The starting design is a nanobody modelled against a reverse transcriptase zinc-binding domain-containing protein from Gossypium (cotton), or possibly one domain of that protein. The nanobody sits on a surface of loops, helices and a short strand, which it grips mainly through CDR2 and CDR3. All structures and binding outcomes here come from computation, not experiment.

Target sequence: MGIESFRWLVGNGQSILFWEDAWCGDRPLRVEFPRLFRLALNKKGKVIDFSISKGFKEVNWTDLFSRPLLEREVQMVSSLKEAVSNMILFPEVEDKLLWKHDSK

Starting nanobody: QVQLQESGGGLVQSGGSLRLSCAASRNISIFNSIGWYRQAPGNQRELVASIINRDIEVYVDSVKGRFTISRDIAENTVYLQMNSLNPEDTAVYYCKGGRLSSGTYYTYWGKGTQVTVSS

Residues are numbered sequentially along each chain, not by an antibody scheme. In CDR2, Ile52, Ile56 and Val58 cover a largely nonpolar patch around the target's Met87 and Ile88, while Asn53, Arg54 and Asp55 make polar contacts nearby. CDR3 lies against the target's Glu32 and Phe33 and a helix bearing Ser79, Glu82 and Ala83. Every mutation is in the nanobody, and each variant is compared with the parent sequence, the best design up to that point.

The first variant, p.Asn32Lys, replaces a CDR1 residue that only grazes the target's Cys24 and Gly25. It is expected to hurt greatly, and no reliable complex emerges. A long, charged side chain may be hard to fit here.

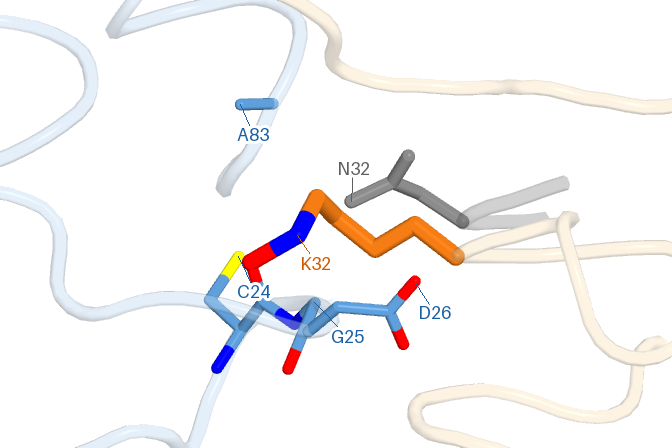
Close-up of p.Asn32Lys near target Cys24, Gly25, Asp26 and Ala83, with the old side chain gray, the new one orange and target residues blue. Throughout, dashed lines are the polar contacts of just the one model drawn; the text goes by what most predictions agree on, which may be fewer bonds.

In p.Asn53Val/p.Arg54Asn, two CDR2 residues change. Asn53 hydrogen-bonds to the target backbone at Trp23 and Gly25, and Arg54 forms a salt bridge with the target's Asp26 while lying near its like-charged Arg7. The variant ranks far lower, with no dependable placement. Valine cannot make side-chain hydrogen bonds and asparagine cannot form a salt bridge, so either could be responsible.

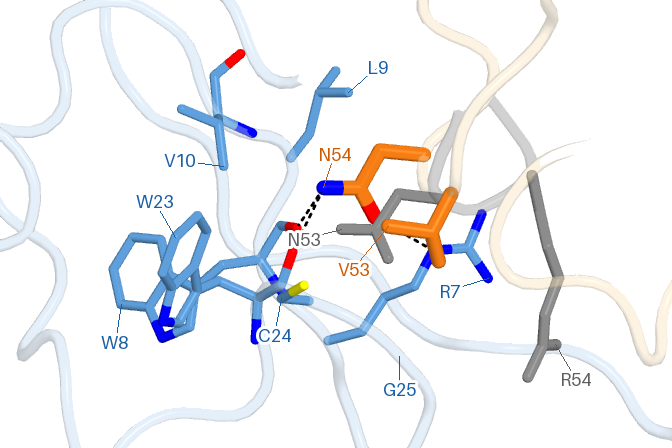
The p.Asn53Val/p.Arg54Asn site with target Arg7, Trp23, Cys24 and Gly25.

The mutation p.Ile56Met alters a residue resting against the target's Leu9 and Met87. Computed binding goes up, and this variant becomes the parent sequence. Methionine keeps the Met87 contact and trades Leu9 for Val10, suggesting that a flexible, unbranched chain follows this nonpolar surface better.

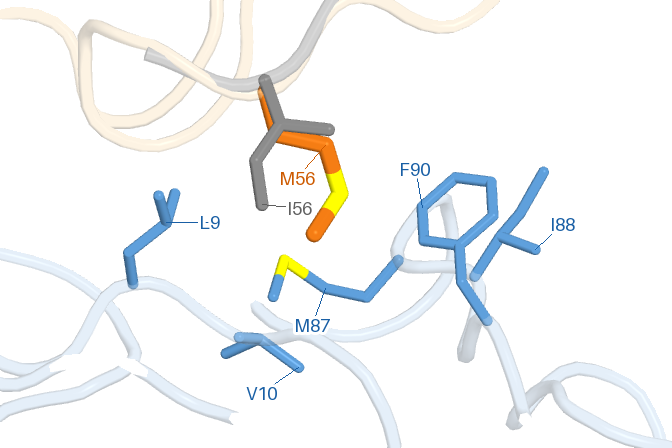
Position 56 in p.Ile56Met, with target Leu9, Val10, Met87, Ile88 and Phe90.

In CDR3, p.Tyr105Phe removes the hydroxyl from a ring lying along the target's Ser79, Glu82 and Ala83. The change is computed to be unfavorable. Phenylalanine keeps those contacts and the backbone hydrogen bond to Ser79, so the contacts do not explain the decline.

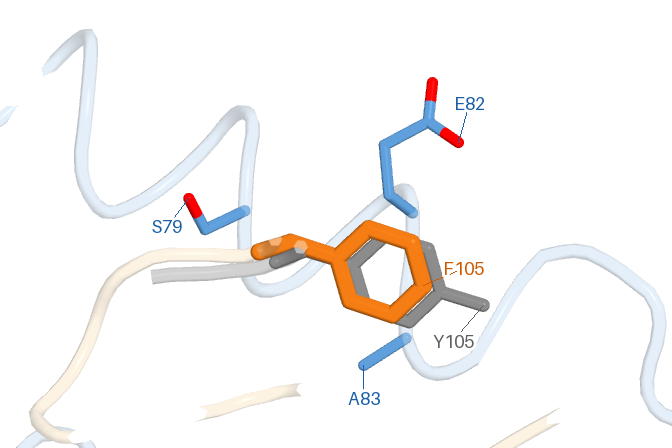
The p.Tyr105Phe mutation beside target Ser79, Glu82 and Ala83.

At the same position, p.Tyr105Ser keeps a hydroxyl but removes the ring that covers the helix. This is predicted to diminish binding sharply, and the nanobody's position becomes uncertain. Serine is probably too small to supply the lost packing.

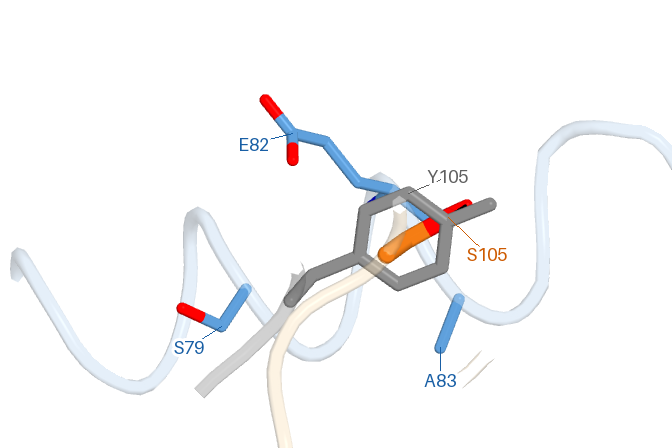
The p.Tyr105Ser mutation beside target Ser79, Glu82 and Ala83.

The variant p.Asn32His/p.Arg54His replaces both the lightly engaged Asn32 and the arginine lying between the target's Asp26 and Arg7. It ranks far higher, and both histidines are carried forward. His32 lies against the target's Cys24 and Ala83 and hydrogen-bonds to the Ala83 backbone, while His54 hydrogen-bonds to Asp26. Nearby, Asn53 gains contact with the target's Met87, and Met56 with its Ile88. A better-filled site at 32 and less repulsion at 54 are both plausible causes, but their shares cannot be separated.

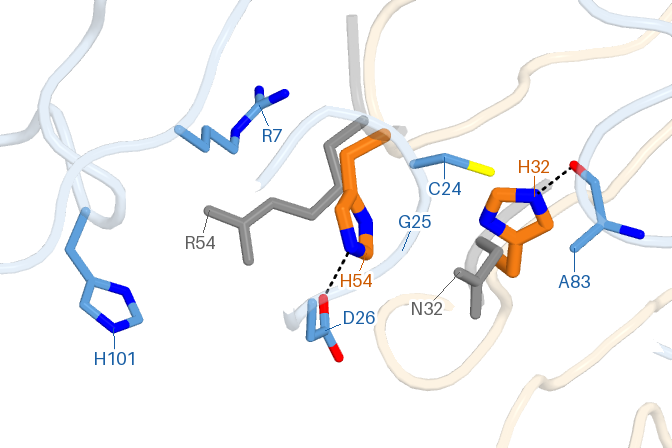
The p.Asn32His/p.Arg54His sites with target Arg7, Cys24, Gly25, Asp26 and Ala83.

Next, p.Ser102Thr adds a methyl group to a CDR3 residue whose backbone hydrogen-bonds to the target's Glu32. Computed binding is essentially unchanged, and the parent sequence keeps serine. The bond persists, as suits a contact that does not use the side chain.

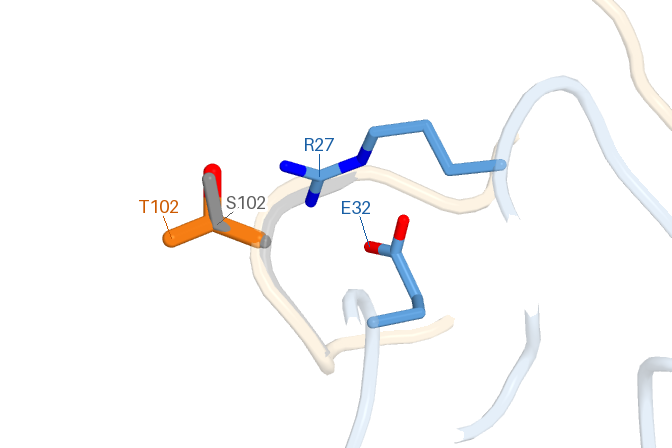
Position 102 in p.Ser102Thr, with target Arg27 and Glu32.

The pair p.Asn53Gln/p.Ser101Asn lengthens the amide that holds the target's Trp23 and Gly25 and alters a serine at the fringe of its Glu32. It is expected to hurt considerably. Gln53 keeps the Trp23 bond but loses Gly25 and Met87, while Asn101 remains peripheral. His54 shifts from the target's Asp26 to Arg7, and Asp55 loses its salt bridge to Arg7. This rearrangement points toward position 53, although the pair alone cannot establish that.

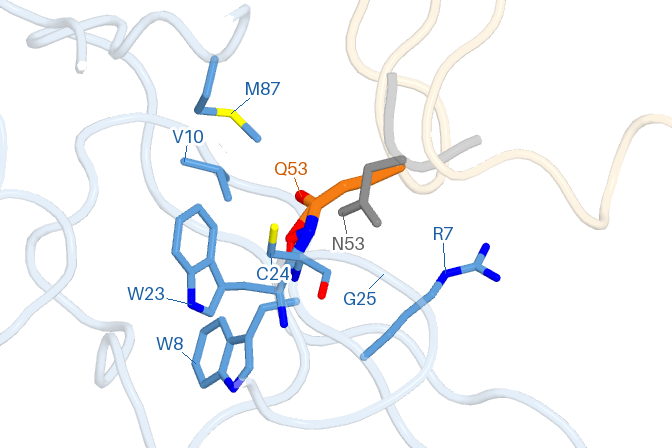
The p.Asn53Gln mutation with target Arg7, Trp23, Cys24, Gly25 and Met87.

With p.Leu100Arg, a positive charge replaces a leucine nestled against the target's Glu32 and Phe33. Computed binding goes down steeply, and no convincing complex forms. Despite the nearby glutamate, the site seems to need compact, nonpolar packing.

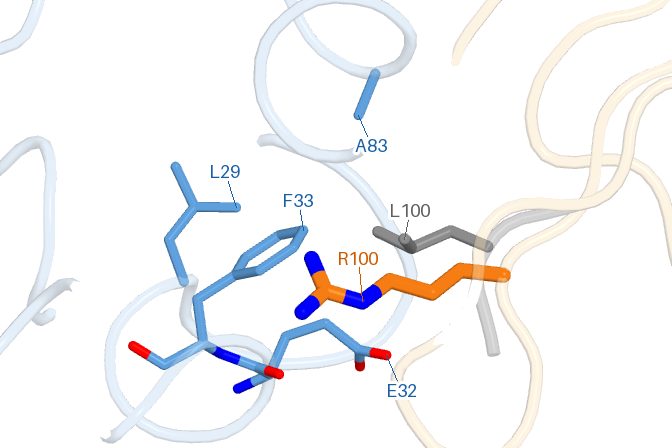
The p.Leu100Arg variant laid onto the parent's pose, with target Leu29, Glu32, Phe33 and Ala83.

Another arginine, in p.Tyr105Arg, replaces the ring beside the target's Ser79, Glu82 and Ala83. This variant ranks far lower and cannot be placed reliably. Any attraction to Glu82 apparently fails to make up for the lost aromatic surface.

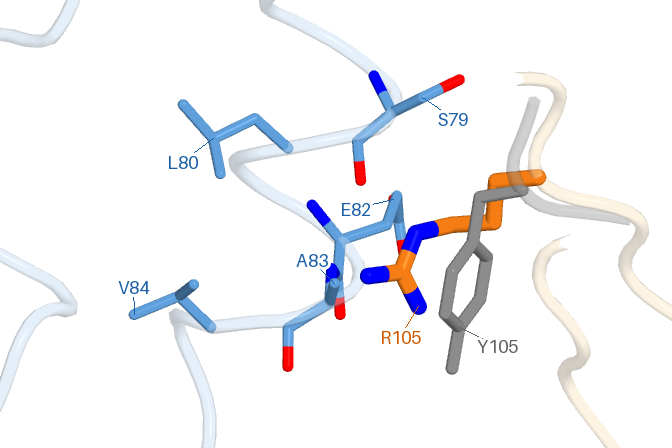
The p.Tyr105Arg variant laid onto the parent's pose, with target Ser79, Leu80, Glu82, Ala83 and Val84.

The mutation p.Tyr105Phe now returns to that helix-facing tyrosine, in a parent sequence carrying both histidines. Here it is predicted to boost binding, and it is kept. The contacts again match tyrosine's and do not explain the reversal. His32 also touches the target's Ala83 and might alter the ring's surroundings. A mutation's computed effect can thus depend on its background.

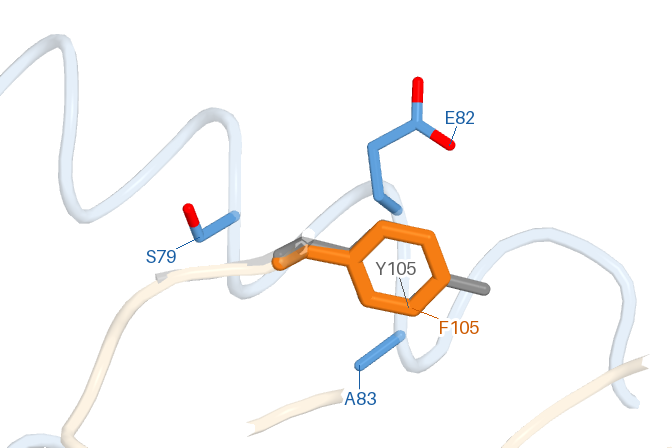
The p.Tyr105Phe mutation in the histidine-bearing parent, with target Ser79, Glu82 and Ala83.

On its own, p.Asn53Gln extends the side chain that bonds to the target's Trp23 and Gly25 and touches Cys24 and Met87. It is computed to be strongly unfavorable. Of these contacts only the Trp23 bond survives, and His54 again loses the target's Asp26. The extra methylene is enough to do the damage, probably by pushing the amide out of register with the target backbone.

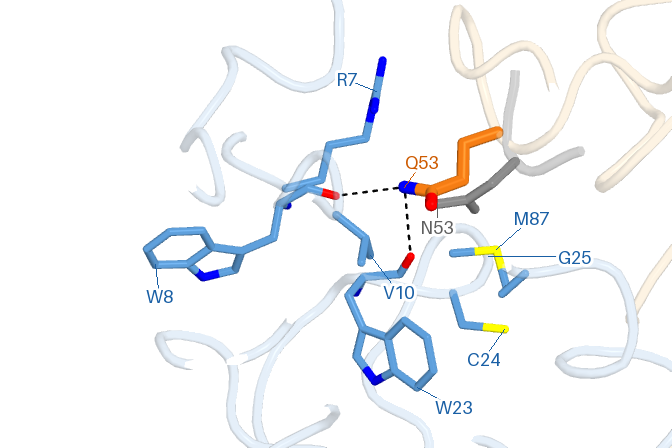
The single mutation p.Asn53Gln with target Trp23, Cys24, Gly25 and Met87.

The variant p.His54Tyr/p.Met56Val enlarges the residue bonded to the target's Asp26 and shortens the methionine, which now spans its Val10, Met87, Ile88 and Phe90. Computed binding goes down markedly. Tyr54 still bonds to Asp26 and also lies against Gly25, but Val56 merely brushes Leu9. The vacated nonpolar patch is the likelier cause, though tyrosine may contribute.

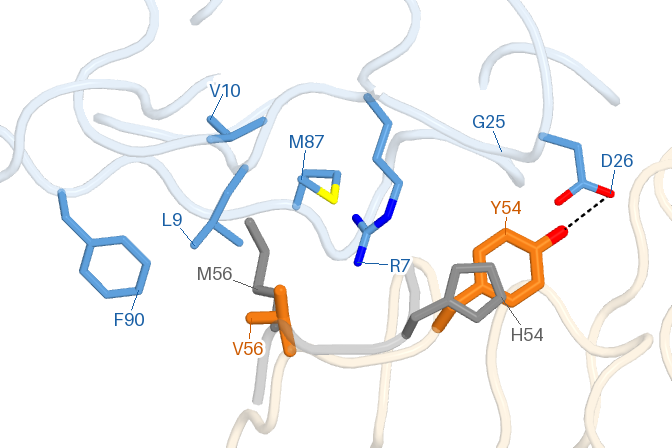
The p.His54Tyr/p.Met56Val sites with target Leu9, Val10, Gly25, Asp26, Met87 and Phe90.

In p.Leu100Thr, a smaller, polar residue replaces the leucine against the target's Glu32 and Phe33. The change is expected to hurt badly, and the complex is no longer well defined. Threonine probably lacks the reach and nonpolar surface needed to meet Phe33.

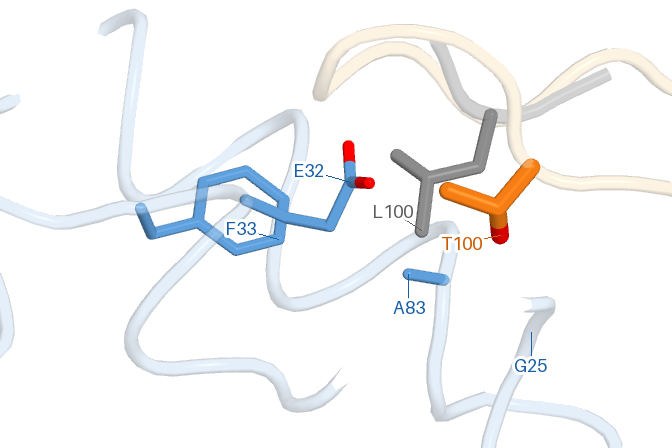
The p.Leu100Thr mutation with target Gly25, Glu32, Phe33 and Ala83.

The mutation p.Leu100Ile keeps the size of that same leucine but moves its branch toward the backbone. It ranks lower. Isoleucine touches the target's Glu32 and Ala83 but not Phe33, and Ser102 and Gly103 each lose a backbone hydrogen bond to Glu32. Leucine's shape therefore seems to help position the rest of the loop.

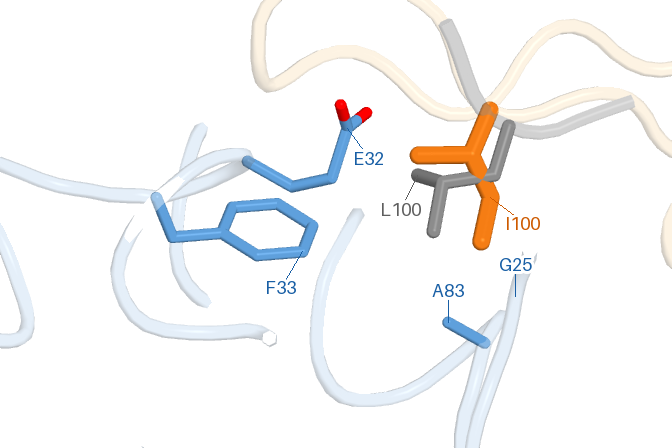
The p.Leu100Ile mutation with target Gly25, Glu32, Phe33 and Ala83.

With p.Met56Trp, a bulky ring replaces the methionine on the target's nonpolar patch. This is predicted to diminish binding greatly. Tryptophan reaches Val10, Ile88 and Phe90 but loses Met87, suggesting that a rigid ring fits less closely than a flexible chain.

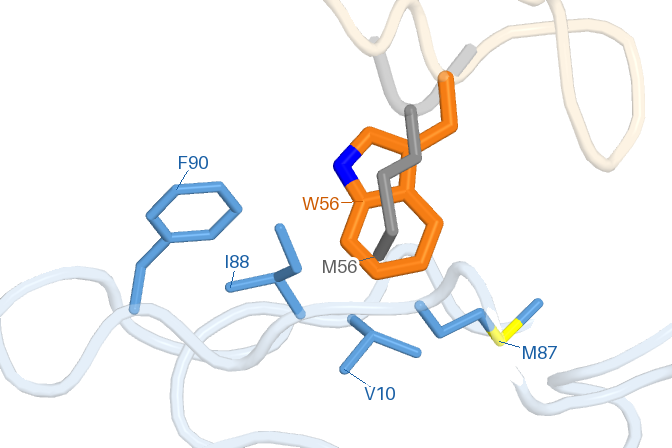
The p.Met56Trp mutation with target Val10, Met87, Ile88 and Phe90.

The pair p.His54Phe/p.Asp55Glu changes the histidine bonded to the target's Asp26 and an aspartate that now just skims its Leu9. The variant is computed to be highly unfavorable. Phe54 lies against Arg7, Gly25 and Asp26 without a hydrogen bond, and Glu55 makes only marginal contact with the target's Leu98. The nanobody's Lys96 also loses its salt bridge to the target's Glu82. Leaving Asp26 without its partner may be costly, but neither mutation is isolated.

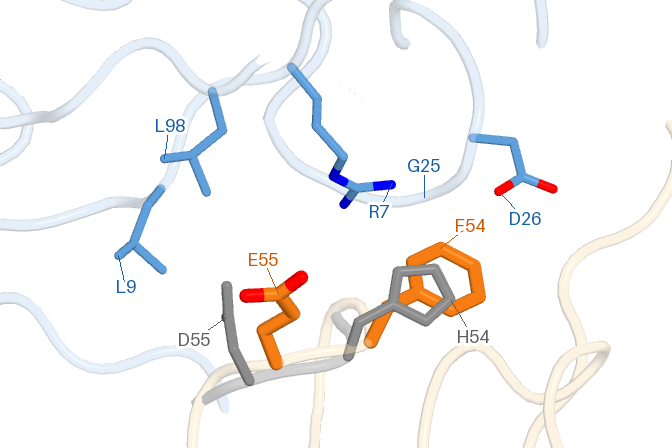
The p.His54Phe/p.Asp55Glu sites with target Arg7, Leu9, Gly25, Asp26 and Leu98.

In p.Ile52Val/p.Leu100His, the isoleucine against the target's Asn86 and Met87 is trimmed, and the leucine beside its Phe33 becomes a polar ring. The result ranks far lower, with no trustworthy binding arrangement. Histidine is suspect, given the other replacements at 100, but valine may also cost packing.

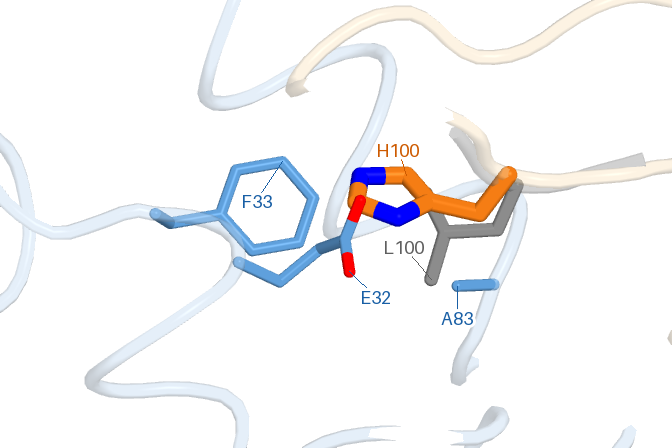
The p.Leu100His mutation, with the variant laid onto the parent's pose, beside target Glu32, Phe33 and Ala83.

The best design overall is p.Asn32His/p.Arg54His/p.Ile56Met/p.Tyr105Phe. It ranks far higher than the starting design, and its interface is predicted with confidence.

Final nanobody: QVQLQESGGGLVQSGGSLRLSCAASRNISIFHSIGWYRQAPGNQRELVASIINHDMEVYVDSVKGRFTISRDIAENTVYLQMNSLNPEDTAVYYCKGGRLSSGTFYTYWGKGTQVTVSS

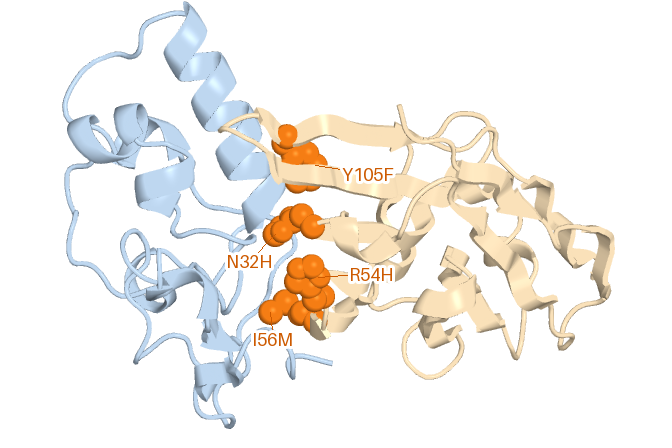
The final complex, with the target pale blue, the nanobody pale orange and side chains that differ from the start as orange spheres.

For this target, the predictions favor closely fitted nonpolar side chains around a precise polar center. Leu100 suits the target's Phe33 and appears to support the CDR3 backbone bonds to Glu32. Position 105 needs an aromatic ring against the Ser79–Ala83 stretch of helix, with phenylalanine preferred once both histidines are present. Flexible Met56 suits the target's Val10, Met87, Ile88 and Phe90, with the nanobody's Ile52 and Val58 alongside. At the center, Asn53 has the length to bond to the target backbone at Trp23 and Gly25, and His32 and His54 are favored as a pair, bonding to the Ala83 backbone and to Asp26. Position 102 accepts serine or threonine. The predictions argue against long positive side chains at 32, 100 and 105, a longer amide at 53, tryptophan at 56, a small residue at 105, and polar or β-branched residues at 100.